The starting design is an antibody Fv that sits across helices and loops of its target, a TPR domain protein from Methanothrix sp. Every structure and binding outcome here is computed, not measured.

Target sequence: MKKYKESHACLDEALRINPRHVSCWTIKGWAFNCQNKHKDALVYLDRAIELDPHYVDAWYQKHLALNDLNRKAEADVALAKARELGFKG

Starting design: VH: QVQLQQSGGGLVQPGGSMKIFCAASGFNFKISFMDWVRQSPEKGLEWVAEIRSKLLDYETYYAESVKGRFTITRDDSKSRMSLQMNSLRAEDTGIYYCSGEHRGESYWGQGTTVTVSS VL: DIQLTQTPLSLPVSLGDQASISCRSSQSLVDSDGNSFLHWYLQKPGQSPKLLIYKVSYRASGVPDRFSGSGSGTDFTLKISSVEAEDLGVYFCSQTNHRITFGGGTKLEIK

Predicted starting complex, target first:
Amino acid sequence: MKKYKESHACLDEALRINPRHVSCWTIKGWAFNCQNKHKDALVYLDRAIELDPHYVDAWYQKHLALNDLNRKAEADVALAKARELGFKG
Amino acid sequence: QVQLQQSGGGLVQPGGSMKIFCAASGFNFKISFMDWVRQSPEKGLEWVAEIRSKLLDYETYYAESVKGRFTITRDDSKSRMSLQMNSLRAEDTGIYYCSGEHRGESYWGQGTTVTVSS
Amino acid sequence: DIQLTQTPLSLPVSLGDQASISCRSSQSLVDSDGNSFLHWYLQKPGQSPKLLIYKVSYRASGVPDRFSGSGSGTDFTLKISSVEAEDLGVYFCSQTNHRITFGGGTKLEIK
């Protein structure tokens, strides 16, 4: 959809200015998940985790992407990590 | 296990050229940003260059003291980063380290000595 | 570029002493997510720097809990609760909120 293209462009600009902006990497991952582009989402979510392995939202979004890719064991690990870090669901 | 294995280096005349290498394993190199940091008695630890991943179009950044003379590159298929150093000066003498990040932690190579002397 | 100023430059200790090393940045190290990417390294003679603390207060893998980090804004501290012989060497702070920079180092050495 047009909205995702514009969102990705804004996030790319923010990341050019601050490439260690963990929430921006995670929001790109989330946007790709919403587009059902789960392999793309994982790349951005893994980058967020490489920057800050304590960022709960990145682990949860990774769980969602892995579930949708039918990678259940990995999805369970990501959810367990999110819960260890305080995810309440 | 994260490992950064460096190679290259040695003695070179002022004005000369040299290329040094960093081979990575144990982490997802393709999404990682990679850096060169050098160390000398006169200046301590000094950042030299950074190359970003494909996620940010492989953009490169250089310290002002090396801009125009040094070129950082990467080959994701080989998990390898390189630093081409041209027009070398005595001030470039030092130990060069490659570094990368994995899960919040930084990892460093063993260091490569570059000596620029007549 | 962000300048990092470490104090003291040399810190003589006896084994078992507490030690405290300061790092002051020329600008606040807080991004819009609230993250401070301020790190501490130990370098022993003939070795590359080894990470001790990342993001102000997280201990790196394998680092004993006698090492702790604290601080915010422009002022950061590394503490060693009881110095052991393996802790001797040069300590550096570093920041990655911006273009990577390093402190000048603090040598921890025996009195």

Numbering is sequential along each chain. Binder residues carry a VH or VL prefix, and residues without one belong to the target.

VH CDR-H1 and CDR-H2 cover a patch around target Pro19, Trp25 and Arg47, while CDR-H3 forms a salt bridge with Arg20 and hydrogen bonds with Glu50. VL meets the stretch from Arg20 to Ser23 and the loop bearing Asp52 and His54. Each candidate is made from the working design, meaning the best so far.

## VH R103Y

What does VH R103Y do to predicted affinity? Nothing discernible, so the working design stands. In CDR-H3, VH Arg103 lies against target Ile49, Pro53 and Trp59, and its backbone hydrogen-bonds to Glu50. Tyrosine keeps all of this and removes a positive charge near Lys62. Apparently, relieving that repulsion is not enough in itself.

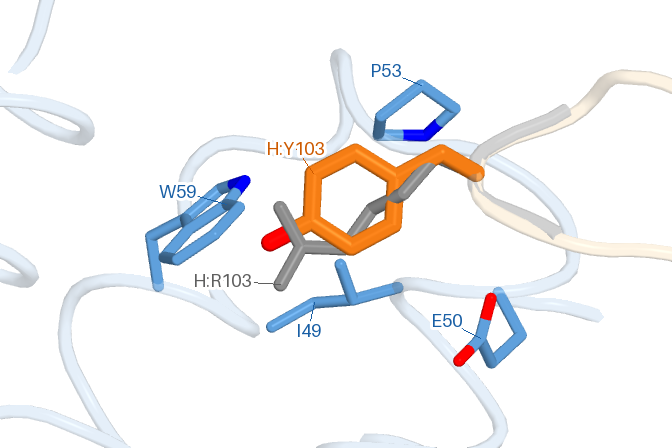
VH R103Y, with the old side chain in gray, the new one in orange, and target Ile49, Glu50, Pro53 and Trp59 in blue. Dashes in these pictures mark polar contacts in a single prediction; some don't hold up in repeat predictions, and the text doesn't count them.

## VH G104I

What affinity change is expected for VH G104I? A decrease. Isoleucine keeps the glycine's backbone hydrogen bond to target Glu50 and adds contact with Leu51. But VH His102 loses its hydrogen bond to Glu50, and VH Phe33 and VH Leu55 come away from Arg47. Making room for a branched side chain probably shifts the surrounding interface.

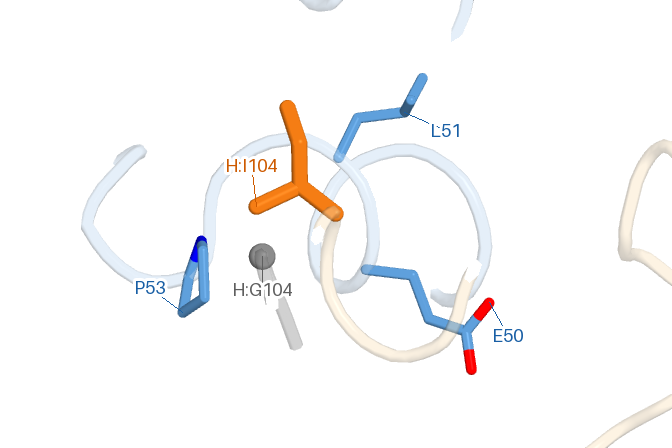
VH G104I with target Glu50, Leu51 and Pro53.

## VH L56P

Does VH L56P strengthen binding? No, predicted binding gets far weaker. VH Leu56, in CDR-H2, rests on the hydrophobic side chains of target Leu15 and Trp25. With proline, the binder cannot be placed reliably, so there are no new contacts to read. Proline has less reach and restricts the backbone, either of which could spoil the fit.

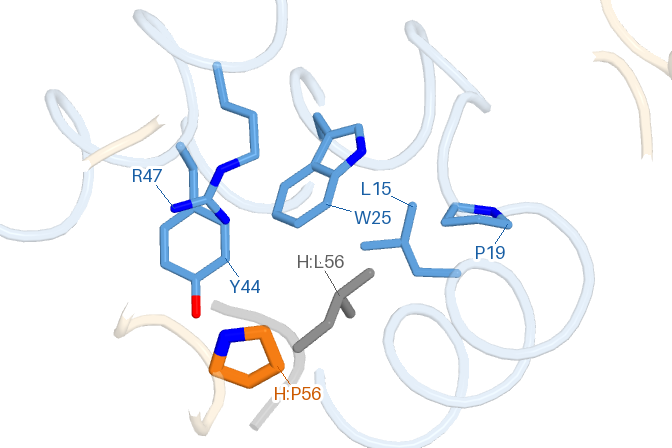
VH L56P with target Leu15, Pro19, Trp25, Tyr44 and Arg47.

## VH E101P

Does the VH E101P candidate enhance binding? No, it greatly reduces modelled binding. VH Glu101 ties CDR-H3 to target Arg20 through a salt bridge, and the candidate yields no dependable complex. Proline cannot supply the negative charge and may also bend the loop, but we cannot separate those effects.

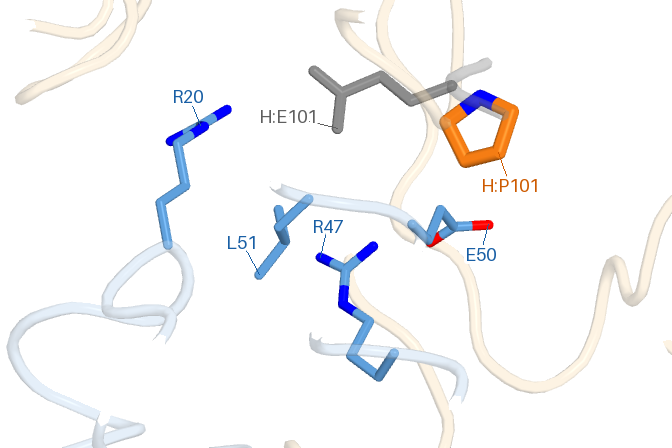
VH E101P with target Arg20, Arg47, Glu50 and Leu51.

## VH R103D

Can VH R103D be regarded as beneficial? No, it is predicted to be detrimental. Aspartate keeps only part of the backbone hydrogen bonding to target Glu50 and gives up the arginine's contacts with Ile49, Pro53 and Trp59. A negative charge might seem a good match for nearby Lys62, yet no salt bridge appears, perhaps because aspartate is too short.

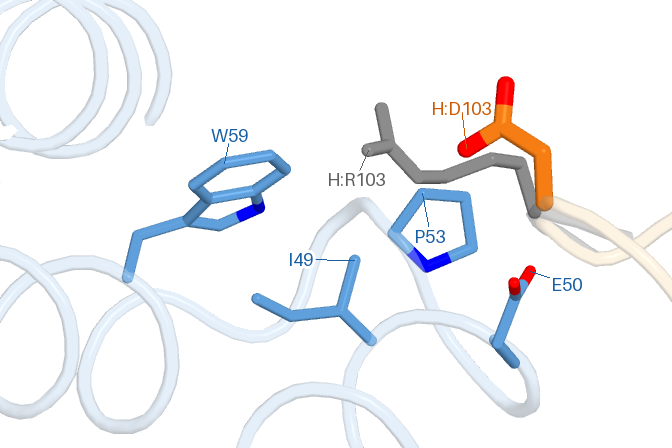
VH R103D with target Ile49, Glu50, Pro53 and Trp59.

## VH I31M + VL F37Y

Suppose VH I31M + VL F37Y were present: would this be a poorer binder? Yes, a far poorer one is predicted. In the working design, VH Ile31 lies against target Asp46 and Arg47, and VL Phe37 against Arg20. The candidate's placement is too uncertain to show what the flexible methionine or the added hydroxyl does, and either mutation, or both, could be responsible.

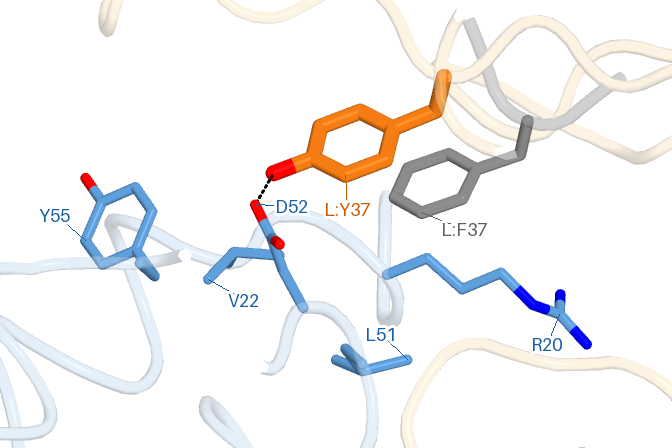
VL F37Y with target Arg20, Val22, Leu51, Asp52 and Tyr55.

## VH R103S

How does VH R103S affect affinity? Computed affinity decreases. Serine preserves the backbone hydrogen bonds to target Glu50 but does not reach Ile49, Pro53 or Trp59, and VL Asp33 loses its bond to the Val22 backbone. This suggests that side-chain packing matters here even when the main chain stays anchored.

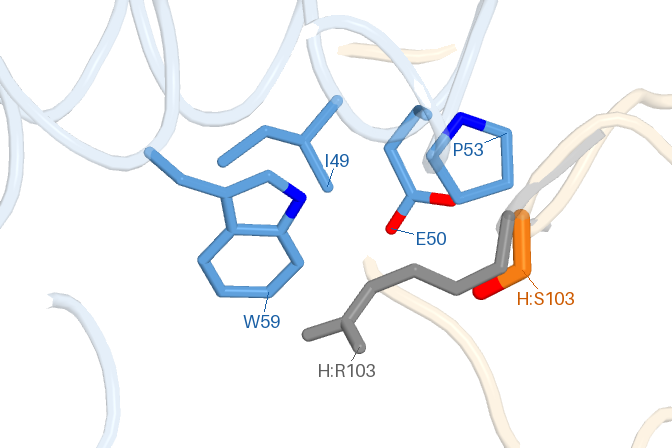
VH R103S with target Ile49, Glu50, Pro53 and Trp59.

## VH R103L

What change in affinity should we expect from VH R103L? An increase is predicted, and this candidate becomes the working design. Leucine keeps the backbone bonds to target Glu50 and the contact with Pro53. It gives up Ile49 and Trp59, and puts no charge near Lys62.

A compact hydrophobic group may suit the Pro53 ring especially well. Tyrosine also removed the charge and touched more of the target without a gain, so the contacts alone do not explain leucine's advantage.

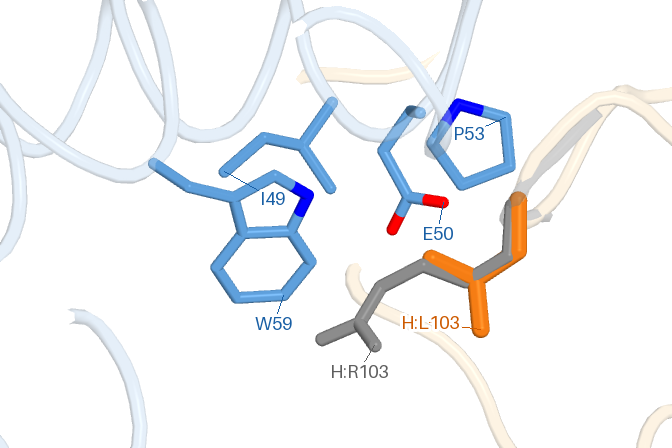
VH R103L with target Ile49, Glu50, Pro53 and Trp59.

## VH L103Q

Would VH L103Q make binding stronger? No, modelled binding weakens, and leucine stays. Glutamine makes the same contacts with target Glu50 and Pro53, so we can only infer a cause. Its polar amide is probably a poorer partner for the nonpolar proline ring.

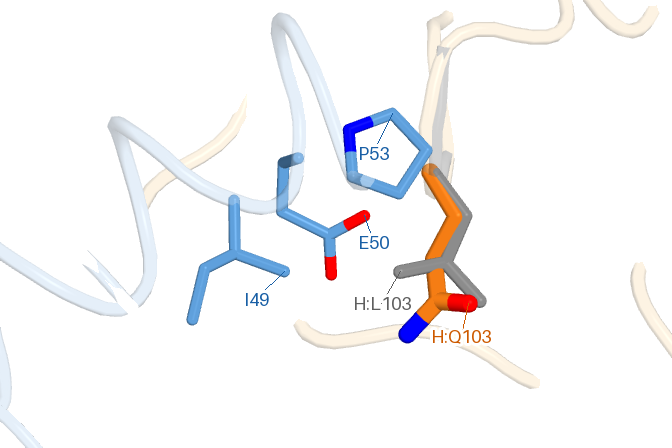
VH L103Q with target Ile49, Glu50 and Pro53.

## VH E101M + VL Y58V

Is binding enhanced by VH E101M + VL Y58V? No, it is predicted to fall sharply, and no trustworthy arrangement of the complex emerges. Methionine cannot replace the glutamate's salt bridge to target Arg20, and valine lacks the ring that VL Tyr58 sets against His54. This fits a need for the acidic residue, although the VL mutation may share the blame.

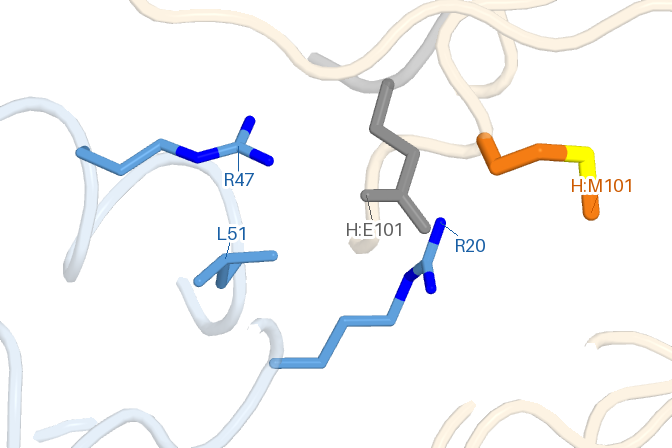
VH E101M with target Arg20, Arg47 and Leu51.

## VL N35R + VL F37W

Can we call VL N35R + VL F37W beneficial for engaging the target? Yes, the pair is predicted to help, and both mutations enter the working design. In CDR-L1, VL Asn35 only grazes target Val22 and Asp52, whereas arginine lies against Val22 and forms a salt bridge with Asp52. VL Phe37, by now in only light contact with Arg20, Val22 and Leu51, gives way to a broader ring that rests against each.

The larger side chains seem to fill a loose part of the interface. Since they arrive together, neither can take the credit alone.

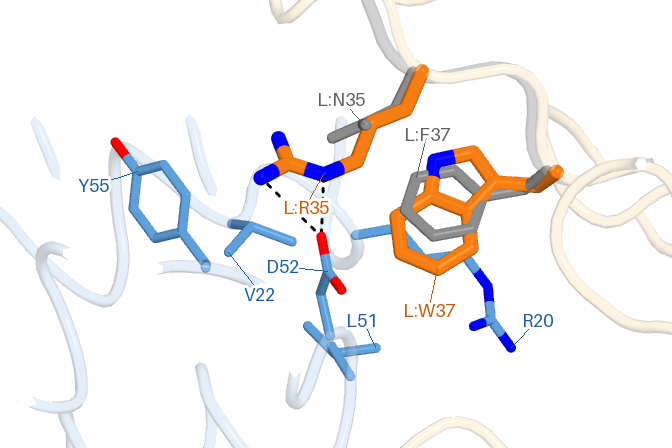
VL N35R + VL F37W with target Arg20, Val22, Leu51, Asp52 and Tyr55.

## VH R52L

If VH R52L were present, would the binder be poorer? Yes, according to the prediction. VH Arg52, in CDR-H2, touches target Pro19 and hydrogen-bonds to the Arg16 backbone. Leucine keeps the former contact, but its side chain cannot donate a hydrogen bond.

VH Glu59 also loses its salt bridge to Arg16, VH Leu55 leaves Arg47, and VL Trp37 leaves Arg20. A new salt bridge from VH Glu50 to target Arg20 apparently does not compensate.

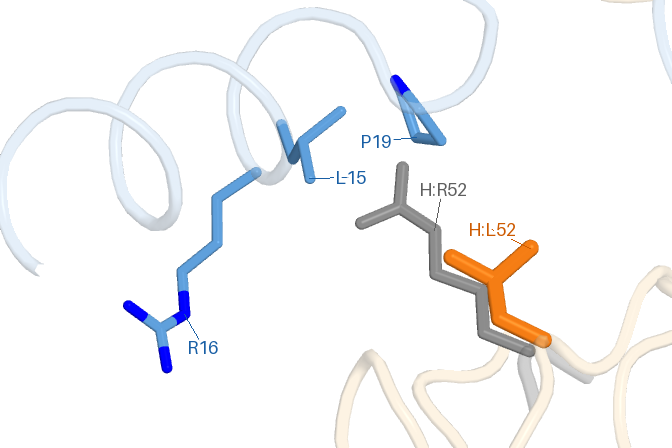
VH R52L with target Leu15, Arg16 and Pro19.

## VH H102R + VL S32F

What effect does VH H102R + VL S32F have? Predicted affinity goes down. VH His102 touches and hydrogen-bonds to target Glu50. Arginine forms a salt bridge instead, but neighboring VH Leu103 loses its bond to the Glu50 backbone. Meanwhile, phenylalanine replaces the hydrogen bond from VL Ser32 to His21 with packing. The lost bonds may be worth more than their replacements, though we cannot assign the cost to either mutation.

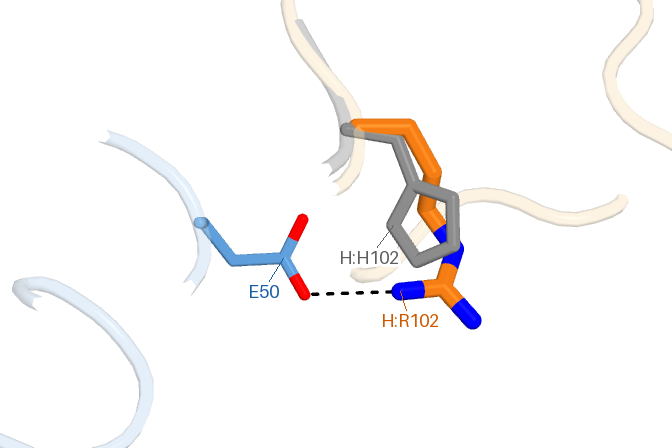
VH H102R with target Glu50.

## VH L56V

Which way is affinity expected to move with VH L56V? Down. Valine still touches target Trp25 but loses the leucine's contact with Leu15. Both side chains are hydrophobic, so the likely difficulty is valine's shorter reach.

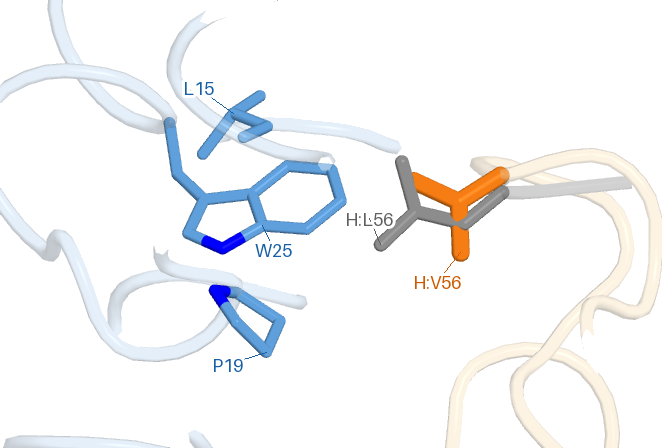
VH L56V with target Leu15, Pro19 and Trp25.

## VH I31Q

Does VH I31Q tighten binding? No, computed binding becomes much weaker. In CDR-H1, glutamine trades the isoleucine's packing against target Asp46 and Arg47 for a backbone hydrogen bond to Arg47. Packing also disappears between VH Leu55 and Arg47, VH Leu56 and Leu15, and VH His102 and target Glu50, although VH Asp35 and VH Glu50 gain salt bridges to Arg20. Such widespread changes suggest that isoleucine helps seat the VH loops.

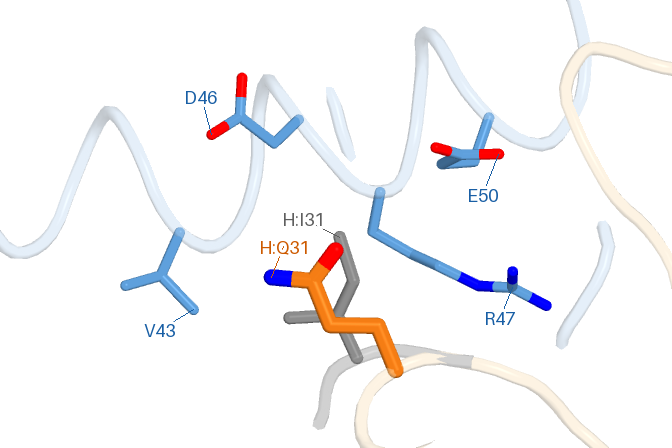
VH I31Q with target Val43, Asp46, Arg47 and Glu50.

## VH R52T

Does the VH R52T candidate improve binding? No, it reduces predicted binding. Threonine makes no lasting contact where arginine holds target Arg16 and Pro19. VH Tyr61 picks up a bond to the Arg16 backbone, and VH Asp35 and VH Glu50 pair with Arg20. However, VL Asp33 loses bonds to His21 and the Ser23 backbone, and VL Arg35 leaves Val22. As with leucine here, removing the arginine seems to disturb distant contacts.

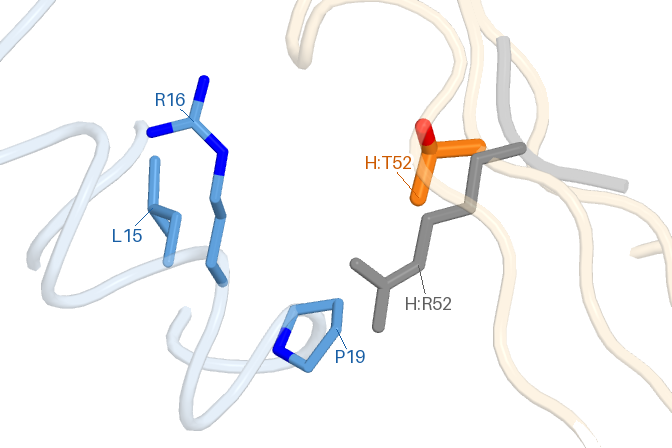
VH R52T with target Leu15, Arg16 and Pro19.

## VH L56F

Can VH L56F be counted as helpful? No, it is predicted to be highly detrimental. Phenylalanine touches target Leu15 and Trp25 as leucine does, but VH Ile31, VH Phe33 and VH Leu55 all lose contact with Arg47. The bulkier ring may lever this part of VH away from the helix.

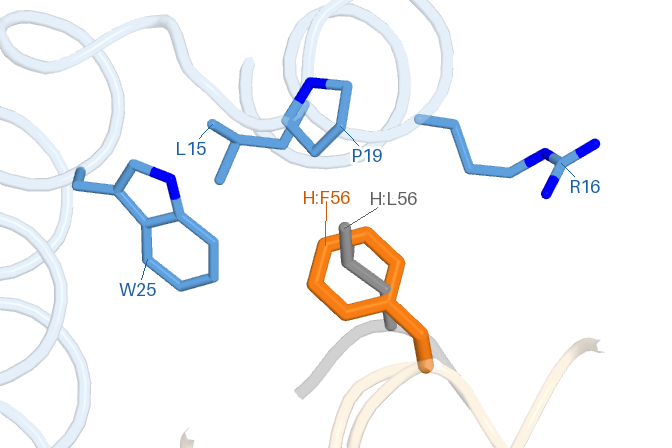
VH L56F with target Leu15, Arg16, Pro19 and Trp25.

## VH F33N

Suppose the binder carried VH F33N: would it become poorer? No, it is predicted to be better, and the mutation is kept. VH Phe33, in CDR-H1, lies against target Pro19 and Arg47, while asparagine only brushes them. The contacts do not explain the gain. A smaller, polar residue may simply be easier to accommodate here.

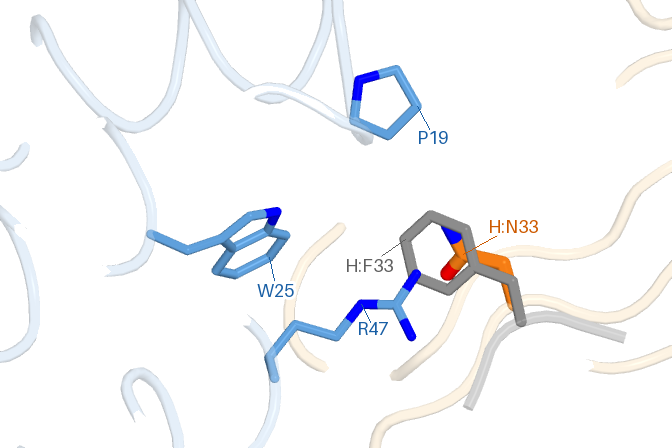
VH F33N with target Pro19, Trp25 and Arg47.

## The resulting design and its lessons

The best design overall carries VH F33N + VH R103L + VL N35R + VL F37W. It is predicted to bind far better than the start, and its interface is modelled with confidence.

Final design: VH: QVQLQQSGGGLVQPGGSMKIFCAASGFNFKISNMDWVRQSPEKGLEWVAEIRSKLLDYETYYAESVKGRFTITRDDSKSRMSLQMNSLRAEDTGIYYCSGEHLGESYWGQGTTVTVSS VL: DIQLTQTPLSLPVSLGDQASISCRSSQSLVDSDGRSWLHWYLQKPGQSPKLLIYKVSYRASGVPDRFSGSGSGTDFTLKISSVEAEDLGVYFCSQTNHRITFGGGTKLEIK

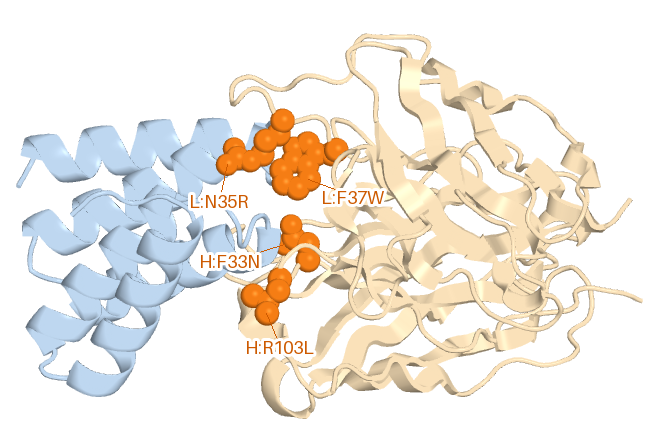
The whole final complex, with the target in pale blue, the binder in pale orange and side chains that differ from the start as orange spheres.

What, then, does this target want? Over Leu15, Trp25 and the helix bearing Arg47, the predictions favor medium-sized aliphatic side chains: VH Ile31 and VH Leu56, alongside VH Leu55, which was never varied. They also favor VH Arg52 for reaching the Arg16 backbone, and asparagine over phenylalanine at VH position 33.

In CDR-H3, the favored arrangement has acidic VH Glu101 facing Arg20 and nonpolar VH Leu103 against Pro53. Target Glu50 is held by VH His102 and by the backbones of VH Leu103 and VH Gly104. In VL, the predictions favor positively charged VL Arg35 at Asp52 together with the broad ring of VL Trp37 over Arg20, Val22 and Leu51. Polar VL Ser32 and VL Asp33 bond to His21, while VL Tyr54 and VL Tyr58 meet His54.

The predictions argue against proline at VH positions 56 and 101, a shorter or bulkier replacement for VH Leu56, and a branched side chain at VH position 104. They also disfavor glutamine at VH position 31, and aspartate, serine or glutamine at VH position 103. Throughout, a new salt bridge or contact is no sign of better predicted binding when established packing and hydrogen bonds are lost along with it.